Stepwise substitutions in an antibody Fv modelled against an S1 motif domain

Target, the S1 motif domain of polyribonucleotide nucleotidyltransferase from Geobacter sulfurreducens: GKLYMGTVKKVMDFGAFVEIFPGTDGLVHISELDTERVKNVTDVLNEGDKVLVKCIGIDKQGKIKLSRK

Starting Fv: VH: QVQLQESGPGLVKPSETLSLTCTVSGGSMDEEDQAWTWIRQSPGKGLEWIGHIYPSGLTYYNPSLKSRLTISIDTSKTQFSLKLSSVTAADTAIYYCVRAEYMLGPYIWGQGTMVTVSS VL: DIQMTQSPSSLSASVGDRVTITCQASQDISNYLNWYQQKPGKAPKLLIYDATSLQTGVPSRFSGSGSGTDFTFTISSLQPEDIATYFCQHYSQIPRAFGGGTKVEIK

Computed backbone of the complex, before any changes:
């Protein structure tokens, strides 16, 4: 539930990887980018962007799940 | 356990449309992070990613095939499909349906179905 | 588009040998690379994901290393059941692409 200022490291079709600490990345899934439906990740985020994100859990592989909502 | 099975005609005439369905059993298609994928394999091109579709309907195609390609999903039937129009001999391949996760394994592959394009 | 160049295209080795296969990406793909095993007549099976992570249930003799553009897949001690073709595959962008494959045989 904590908020982090992260840097968009890589944009994918399914979302964006965001570095929240050096060496620590989380994923903002496309469904978590905005309260409104997002068609393409690049419509709202680009590599290098600074974004405020919230940790909403851990996925099946132990990777950090992030939300921008 | 989730299983994927390809179905459709094994022989398609040149210039016609190749149509395949993947039926998913032992699971659902509700997870937004799962990409329902078509991949084909031929002696000439090896493994080739065709495209994938998310449960939301969001679809991505290999640019090399995009003009001839439609991928569709029906989550209520737990099925997704491939249509490739105007086929030629170059489209002869084993076609696999695959459940892929955005950054994760395991990818779950169907057994594959051979499609031959011939007169 | 990102091309994956895989080497060698084939190799032959004895049981117990260390086997090394390489893939080179035409541009930086970070660690967004998977390795697959395909036995004759079967669908490919994921062995290594994210360049270095061993998929659940895969024997520890399989490993992967590298990042950026240069990646290595290793079988530490080749077993008879490892006869297969091995492929790398990136997911760094659309379209996804596979390497040309490496056919591994036992002498």
């Amino acid at each position: 539930g904590k908020l982090y200022m992260g840097t968009v490291k890589k944009v994918m079709d399914f979302g964006a990887f965001v570095e929240i600490f050096p060496g620590t990345d989380g994923l903002v899934h496309i469904s978590e980018l905005d309260t409104e439906r997002v068609k393409n990740v690049t419509d709202v985020l680009n590599e290098g962007d600074k974004v405020l994100v919230k940790c909403i859990g851990i996925d099946k592989q132990g990777k950090i799940k992030l939300s921008r909502k | 356990q989730v299983q994927l099975q390809e179905s459709g005609p094994g022989l398609v005439k040149p210039s016609e449309t190749l149509s395949l369905t993947c039926t998913v059993s032992g699971g659902s298609m509700d997870e937004e992070d799962q990409a329902w994928t078509w991949i084909r394999q031929s002696p000439g091109k090896g493994l080739e990613w065709i495209g994938h579709i998310y449960p939301s309907g969001l679809t991505y195609y290999n640019p090399s095939l995009k003009s001839r390609l439609t991928i569709s999903i029906d989550t209520s039937k737990t099925q997704f499909s491939l249509k490739l129009s105007s086929v030629t001999a170059a489209d002869t391949a084993i076609y696999y349906c695959v459940r892929a996760e955005y950054m994760l394994g395991p990818y779950i592959w169907g057994q594959g179905t051979m499609v031959t394009v011939s007169s | 588009d990102i091309q994956m160049t895989q080497s060698p295209s084939s190799l032959s080795a004895s049981v117990g040998d260390r086997v090394t296969i390489t893939c080179q990406a035409s541009q930086d793909i970070s660690n967004y690379l998977n390795w697959y095993q395909q036995k004759p007549g079967k669908a490919p099976k994921l062995l290594i994901y994210d360049a270095t992570s061993l998929q659940t249930g895969v024997p520890s003799r399989f490993s992967g290393s590298g990042s950026g553009t240069d990646f290595t897949f290793t079988i530490s001690s080749l077993q008879p059941e490892d006869i297969a073709t091995y492929f790398c595959q990136h997911y760094s962008q659309i379209p996804r692409a596979f390497g040309g494959g490496t056919k591994v045989e036992i002498k």

The site spans several strands and neighbouring loops, with a largely hydrophobic patch (M12, F14, F17, L27 and H29) bordered by charged and polar residues such as K10, D13, K60, Q61 and K63. Binder residues carry the prefix H: or L: for the heavy or light chain, target residues have none, and numbering is sequential along each chain. All structures and changes in binding described here are computed predictions, not measurements.

Step 1, L:Y32L, leaves the predicted ranking about the same, and the starting design is kept. The CDR-L1 tyrosine lies against K10, M12 and F17. Leucine keeps the hydrophobic character without the ring, but the variant cannot be placed with confidence, so its contacts are unknown.

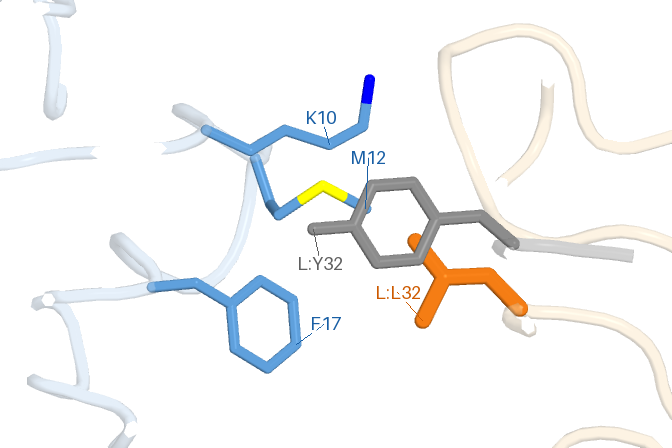
L:Y32L beside K10, M12 and F17, with the old side chain gray, the new one orange and target residues blue. Dashes in these pictures mark polar contacts in a single prediction; some don't hold up in repeat predictions, and the text doesn't count them.

In step 2, L:D50S makes binding less likely, by the model, and is dropped. The CDR-L2 aspartate forms a salt bridge with K63, which neutral serine cannot do. That may be the cost at this stage, although the variant has no reliable pose to confirm it.

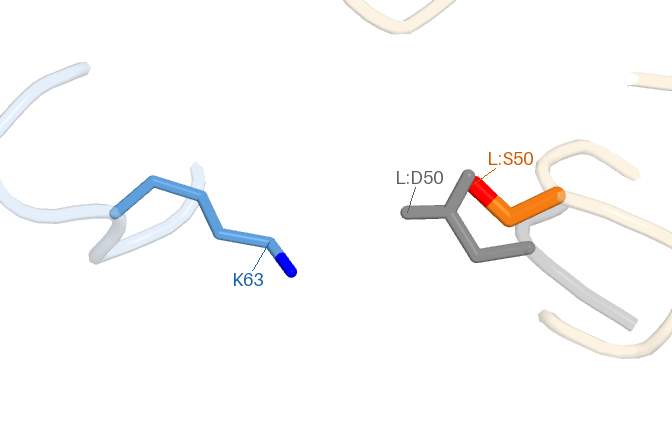
L:D50S beside K63.

Step 3 pairs H:Y60R with H:L104P and comes out level, so neither is retained. In CDR-H2, arginine trades the tyrosine's hydrogen bond to the D13 backbone for a salt bridge with that residue. In CDR-H3, proline gives up the leucine's packing on Q61. The pose shifts, H:Y102 loses L27 and D59, and H:E31 approaches the like-charged D59, so gains and losses may cancel.

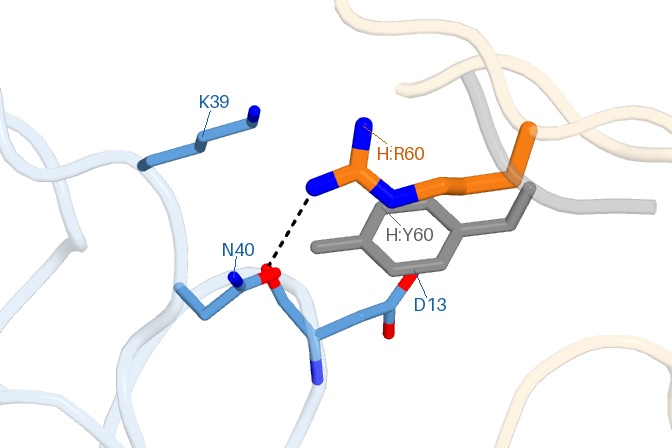
H:Y60R with D13, K39 and N40.

With H:Y60L and H:Y102F in step 4, the modelled interaction gets weaker, and the pair is discarded. Both remove a hydroxyl from a hydrogen-bonding residue: H:Y60 bonds to the D13 backbone, and H:Y102, in CDR-H3, bonds to D59 while resting on F14 and L27. The new pose is uncertain, and the loss cannot be assigned to either substitution.

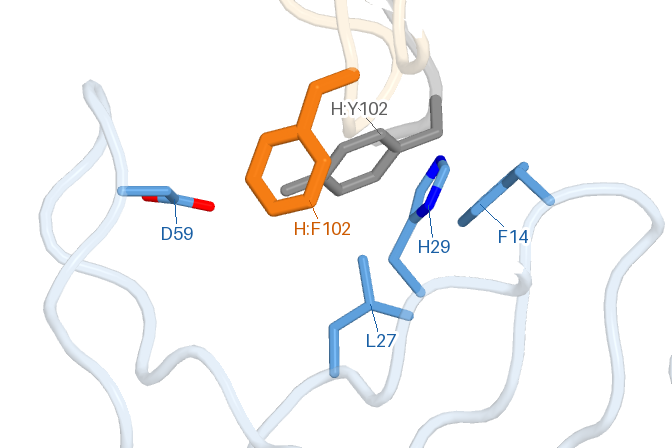
H:Y102F laid onto the earlier pose, with F14, L27, H29 and D59.

Step 5 combines H:Y60R with H:Y107D and ranks far higher, becoming the best design so far. The arginine, long and rich in hydrogen-bond donors, reaches the backbone of K39 as well as that of D13. Position H:107, in CDR-H3, has no steady contact before or after. Elsewhere H:D33 pairs with K65, H:Y54 meets H29 and H:L58 meets I30, while H:H52 and H:Y54 release D13. This rearrangement may underlie the gain, which belongs to the pair, since H:Y60R brings no advance with its partner in step 3.

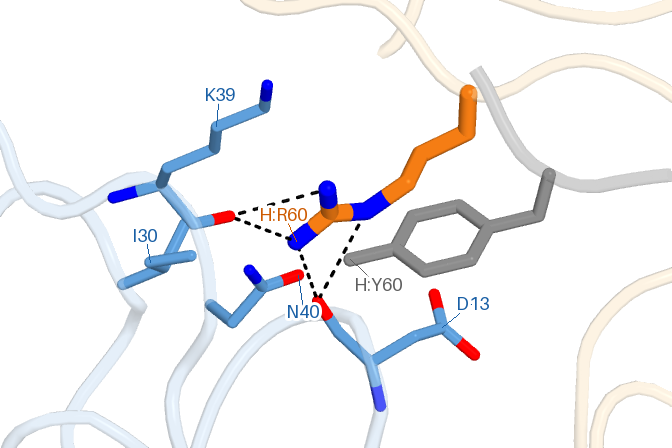
H:Y60R with D13, I30, K39 and N40.

In step 6, H:L104P, L:Q55E and L:S92E together come out ahead in the prediction, and all are carried forward. In CDR-L3, a serine that only grazes M12 becomes a glutamate bridging to K10, a plausible source of improvement, though not an isolated one. L:E55, in CDR-L2, brushes Q61 where glutamine had no steady contact. The proline again gives up Q61, and H:Y102 leaves F14.

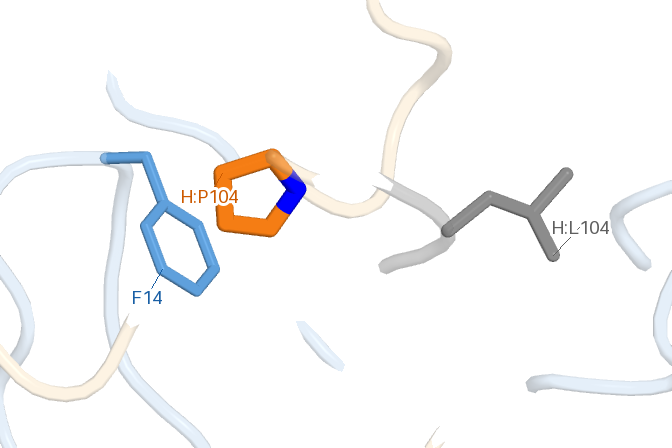
H:L104P near F14, with the old binder laid onto the new pose.

H:G105Y, in step 7, strengthens the modelled interaction and is kept. The CDR-H3 glycine has no steady contact, and the tyrosine touches Q61 and K63 only lightly. The benefit may be partly indirect: H:D33 gains a backbone hydrogen bond to H29, H:Y102 bonds to D59, and H:R99 is no longer close to the like-charged K60.

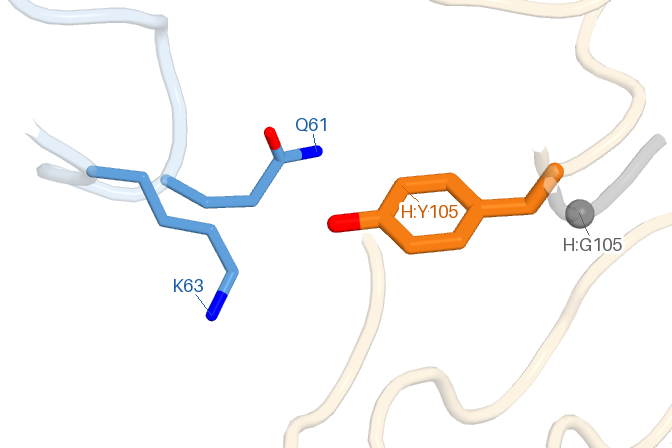
H:G105Y with Q61 and K63.

Step 8 introduces H:G57S, L:D50T and L:E55L, and the variant falls far behind in the prediction and is set aside. The CDR-H2 glycine just touches R37, L:D50 pairs with K63, and L:E55 by now hydrogen-bonds to Q61. Removing both carboxylates beside a lysine-rich loop could be costly, as could restricting the glycine's backbone, but no dependable pose distinguishes these explanations.

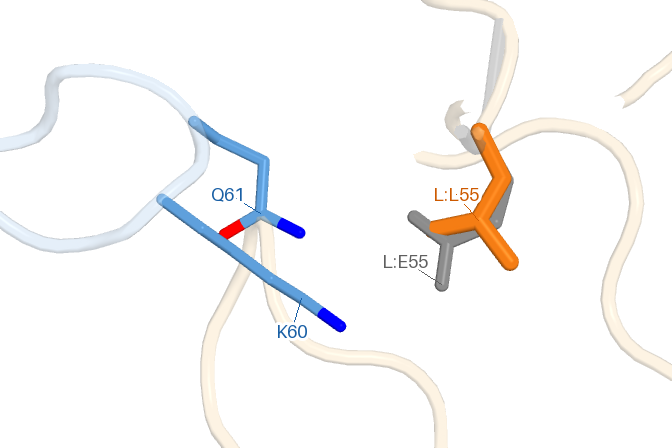
L:E55L laid onto the earlier pose, with K60 and Q61.

After H:Y102M in step 9, the Fv is more likely to bind, by the model, and this becomes the best design so far. Methionine keeps the tyrosine's packing on L27, H29 and K65, and exchanges D59, including its hydrogen bond, for K63. A flexible nonpolar chain probably fits well among the lysines' hydrocarbon stems. H:Y54 also gains I30. The salt bridge from L:D50 to K63 disappears, so it seems dispensable in this arrangement.

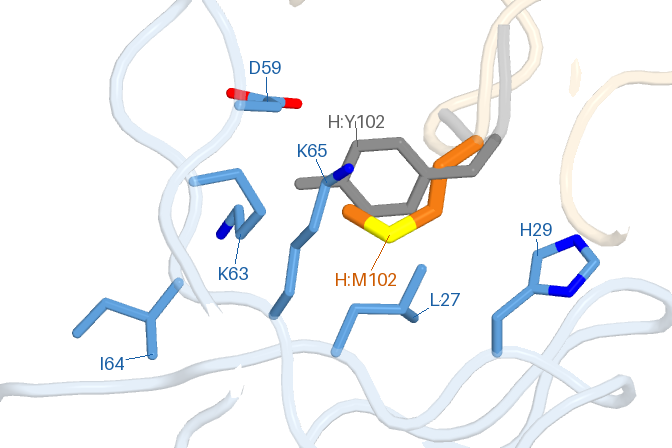
H:Y102M with L27, H29, D59, K63 and K65.

Step 10, H:D107E, ranks far lower and is rejected. In the best design so far, the aspartate has come to form a salt bridge with K60. Glutamate has the same charge and one more methylene, yet holds no steady contact, and in CDR-H2, H:Y54 loses I30 and H:S56 loses R37. Side-chain length appears to matter as well as charge.

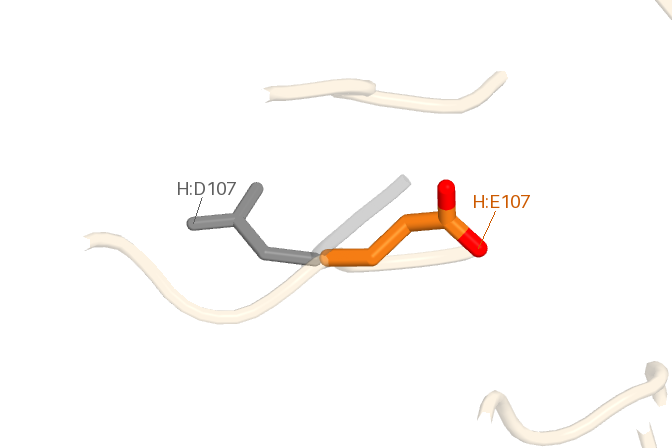
H:D107E, with the old binder laid onto the new pose and no target residue near enough to draw.

The modelled interaction weakens with H:D33I in step 11, and the aspartate stays. Isoleucine preserves this CDR-H1 position's packing and backbone hydrogen bond with H29, but cannot form the salt bridge with K65, the likeliest cause of the decline. H:M102 also loses K63, which pairs with L:D50 again.

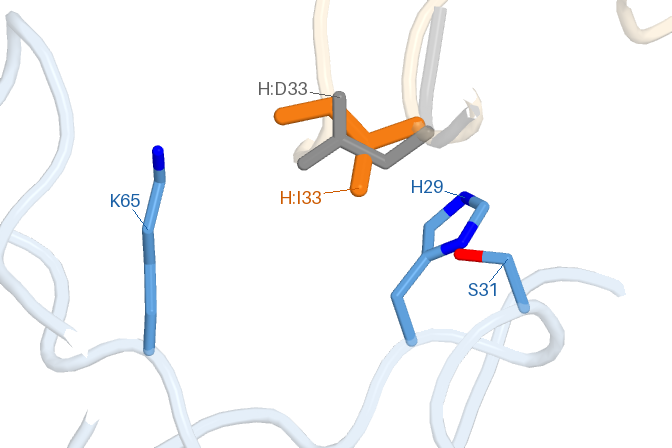
H:D33I with H29, S31 and K65.

Step 12 brings H:Y54S, H:P104D and H:Y105W, which together come out behind and are not adopted. Serine lacks the ring that lies on H29 and I30, and aspartate loses the packing that the proline now makes on F14. Tryptophan keeps Q61 and adds K63. Lost nonpolar contact may outweigh that addition, but the individual effects are unresolved.

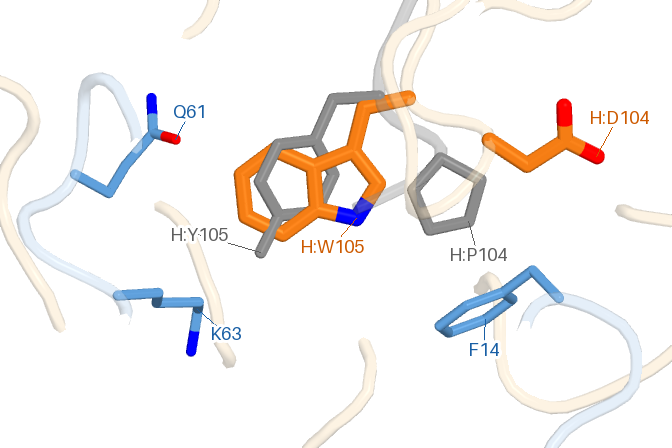
H:Y105W and H:P104D with F14, Q61 and K63.

In step 13, H:L58F with L:E55D lowers the predicted likelihood of binding, and both are dropped. The CDR-H2 leucine fits against I30, R37 and K39, whereas phenylalanine misses I30. The shorter acid at L:55 still bonds to Q61. H:Y54 also loses I30 and H:S56 its bond to R37, which suggests, without proving, that the bulkier ring unsettles this loop.

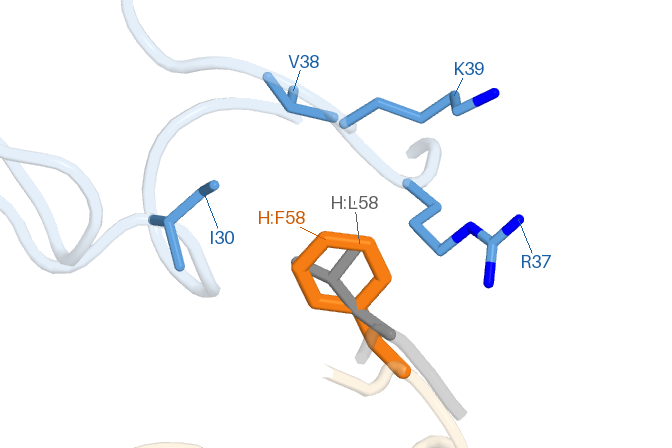
H:L58F with I30, R37, V38 and K39.

H:P104N ranks lower in step 14, so the proline remains. Asparagine still lies against F14, but H:M103 loses K63 while gaining F14, and the H:D33 bond to H29 and the H:Y54 contact with I30 are lost. Proline may help by stiffening CDR-H3, beyond simply touching the target.

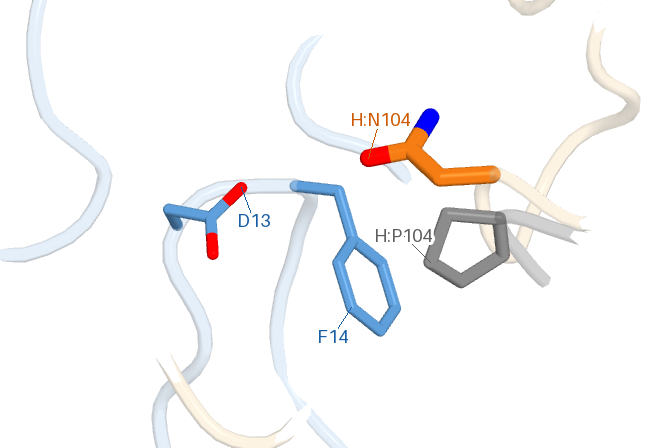
H:P104N with D13 and F14.

Step 15, H:M102I, gives a weaker modelled interaction and is not kept. Isoleucine retains L27, H29 and K65 but, like the earlier tyrosine, contacts D59 instead of K63. Contacts of H:D33, H:Y54 and H:S56 also lapse. Hydrophobicity alone seems insufficient, and methionine's unbranched reach probably suits the space better.

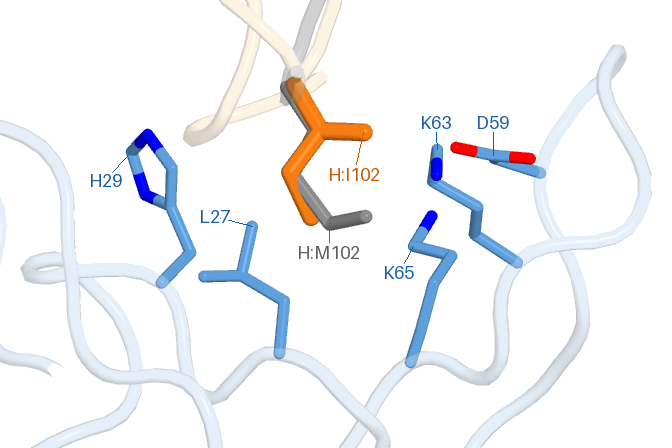
H:M102I with L27, H29, D59, K63 and K65.

With H:S56K and H:P104S in step 16, the Fv is far less likely to bind, by the model, and neither is adopted. Lysine keeps the serine's backbone hydrogen bond to R37 but loses its packing there, and brings a positive charge near the arginine. Serine at H:104 scarcely reaches F14. Repulsion and a looser CDR-H3 could both contribute.

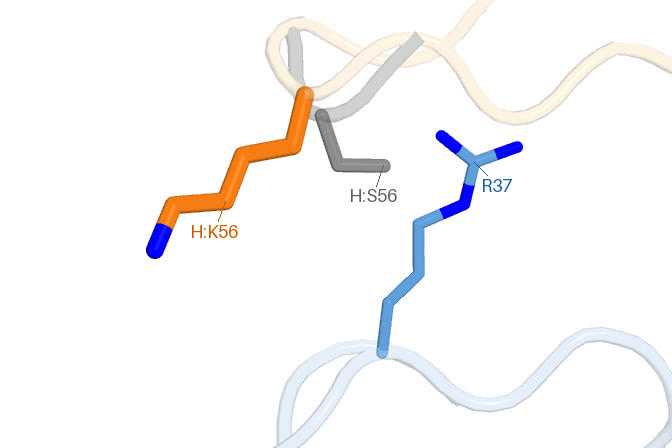
H:S56K beside R37.

In step 17, L:Y49F makes no clear difference to the prediction, and the tyrosine is retained. Either ring at this framework position packs on Q61, suggesting that the hydroxyl adds little.

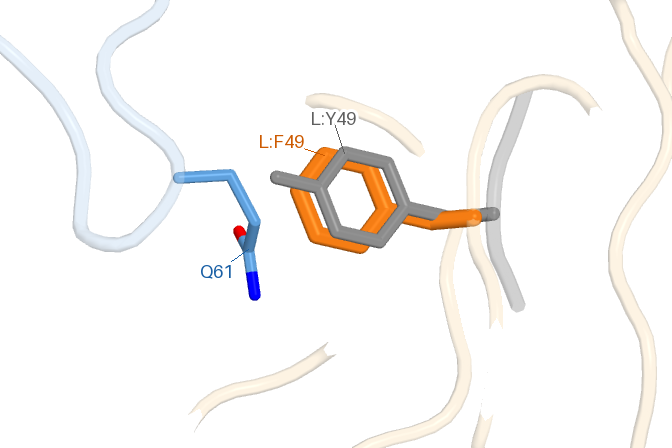
L:Y49F beside Q61.

The best design overall is that of step 9, carrying H:Y60R, H:Y102M, H:L104P, H:G105Y, H:Y107D, L:Q55E and L:S92E. It ranks far above the start, and its interface is predicted with confidence.

Final Fv: VH: QVQLQESGPGLVKPSETLSLTCTVSGGSMDEEDQAWTWIRQSPGKGLEWIGHIYPSGLTRYNPSLKSRLTISIDTSKTQFSLKLSSVTAADTAIYYCVRAEMMPYPDIWGQGTMVTVSS VL: DIQMTQSPSSLSASVGDRVTITCQASQDISNYLNWYQQKPGKAPKLLIYDATSLETGVPSRFSGSGSGTDFTFTISSLQPEDIATYFCQHYEQIPRAFGGGTKVEIK

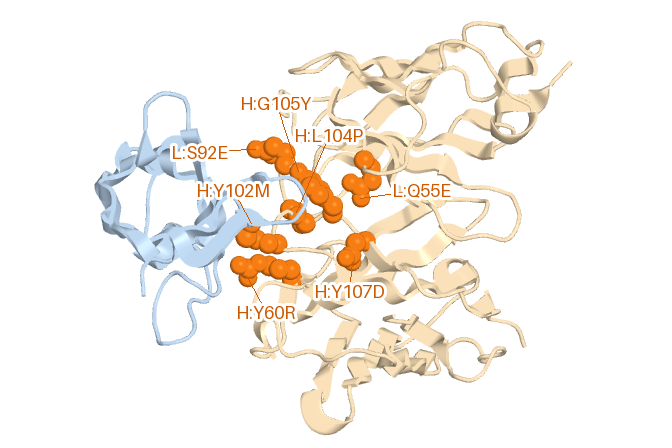
The final complex, with the target pale blue, the binder pale orange and side chains that differ from the start as orange spheres.

The predictions favor a nonpolar centre with well-placed charges around it. Single substitutions support a flexible methionine at H:102 against L27, H29, K63 and K65, proline at H:104 on F14, tyrosine over glycine at H:105 near Q61, and aspartates at H:33 and H:107 facing K65 and K60. H:M103, L:Y32 and L:Y91 complete the cover over M12, F14 and F17, and either tyrosine or phenylalanine serves at L:49.

Less directly, the predictions favor glutamates at L:92 and L:55 for K10 and Q61, and arginine at H:60 for the backbones of D13 and K39, while L:R96 pairs with the D13 side chain. Against the stretch from H29 to K39, the preferred CDR-H2 has a ring at H:54, a small residue at H:56 and leucine at H:58, though these are changed only in combination. The changes to avoid, by the model, are lengthening H:D107, neutralizing H:D33, branching H:102 and making H:104 polar, and, more tentatively, removing the acids of CDR-L2 or placing a positive charge beside R37.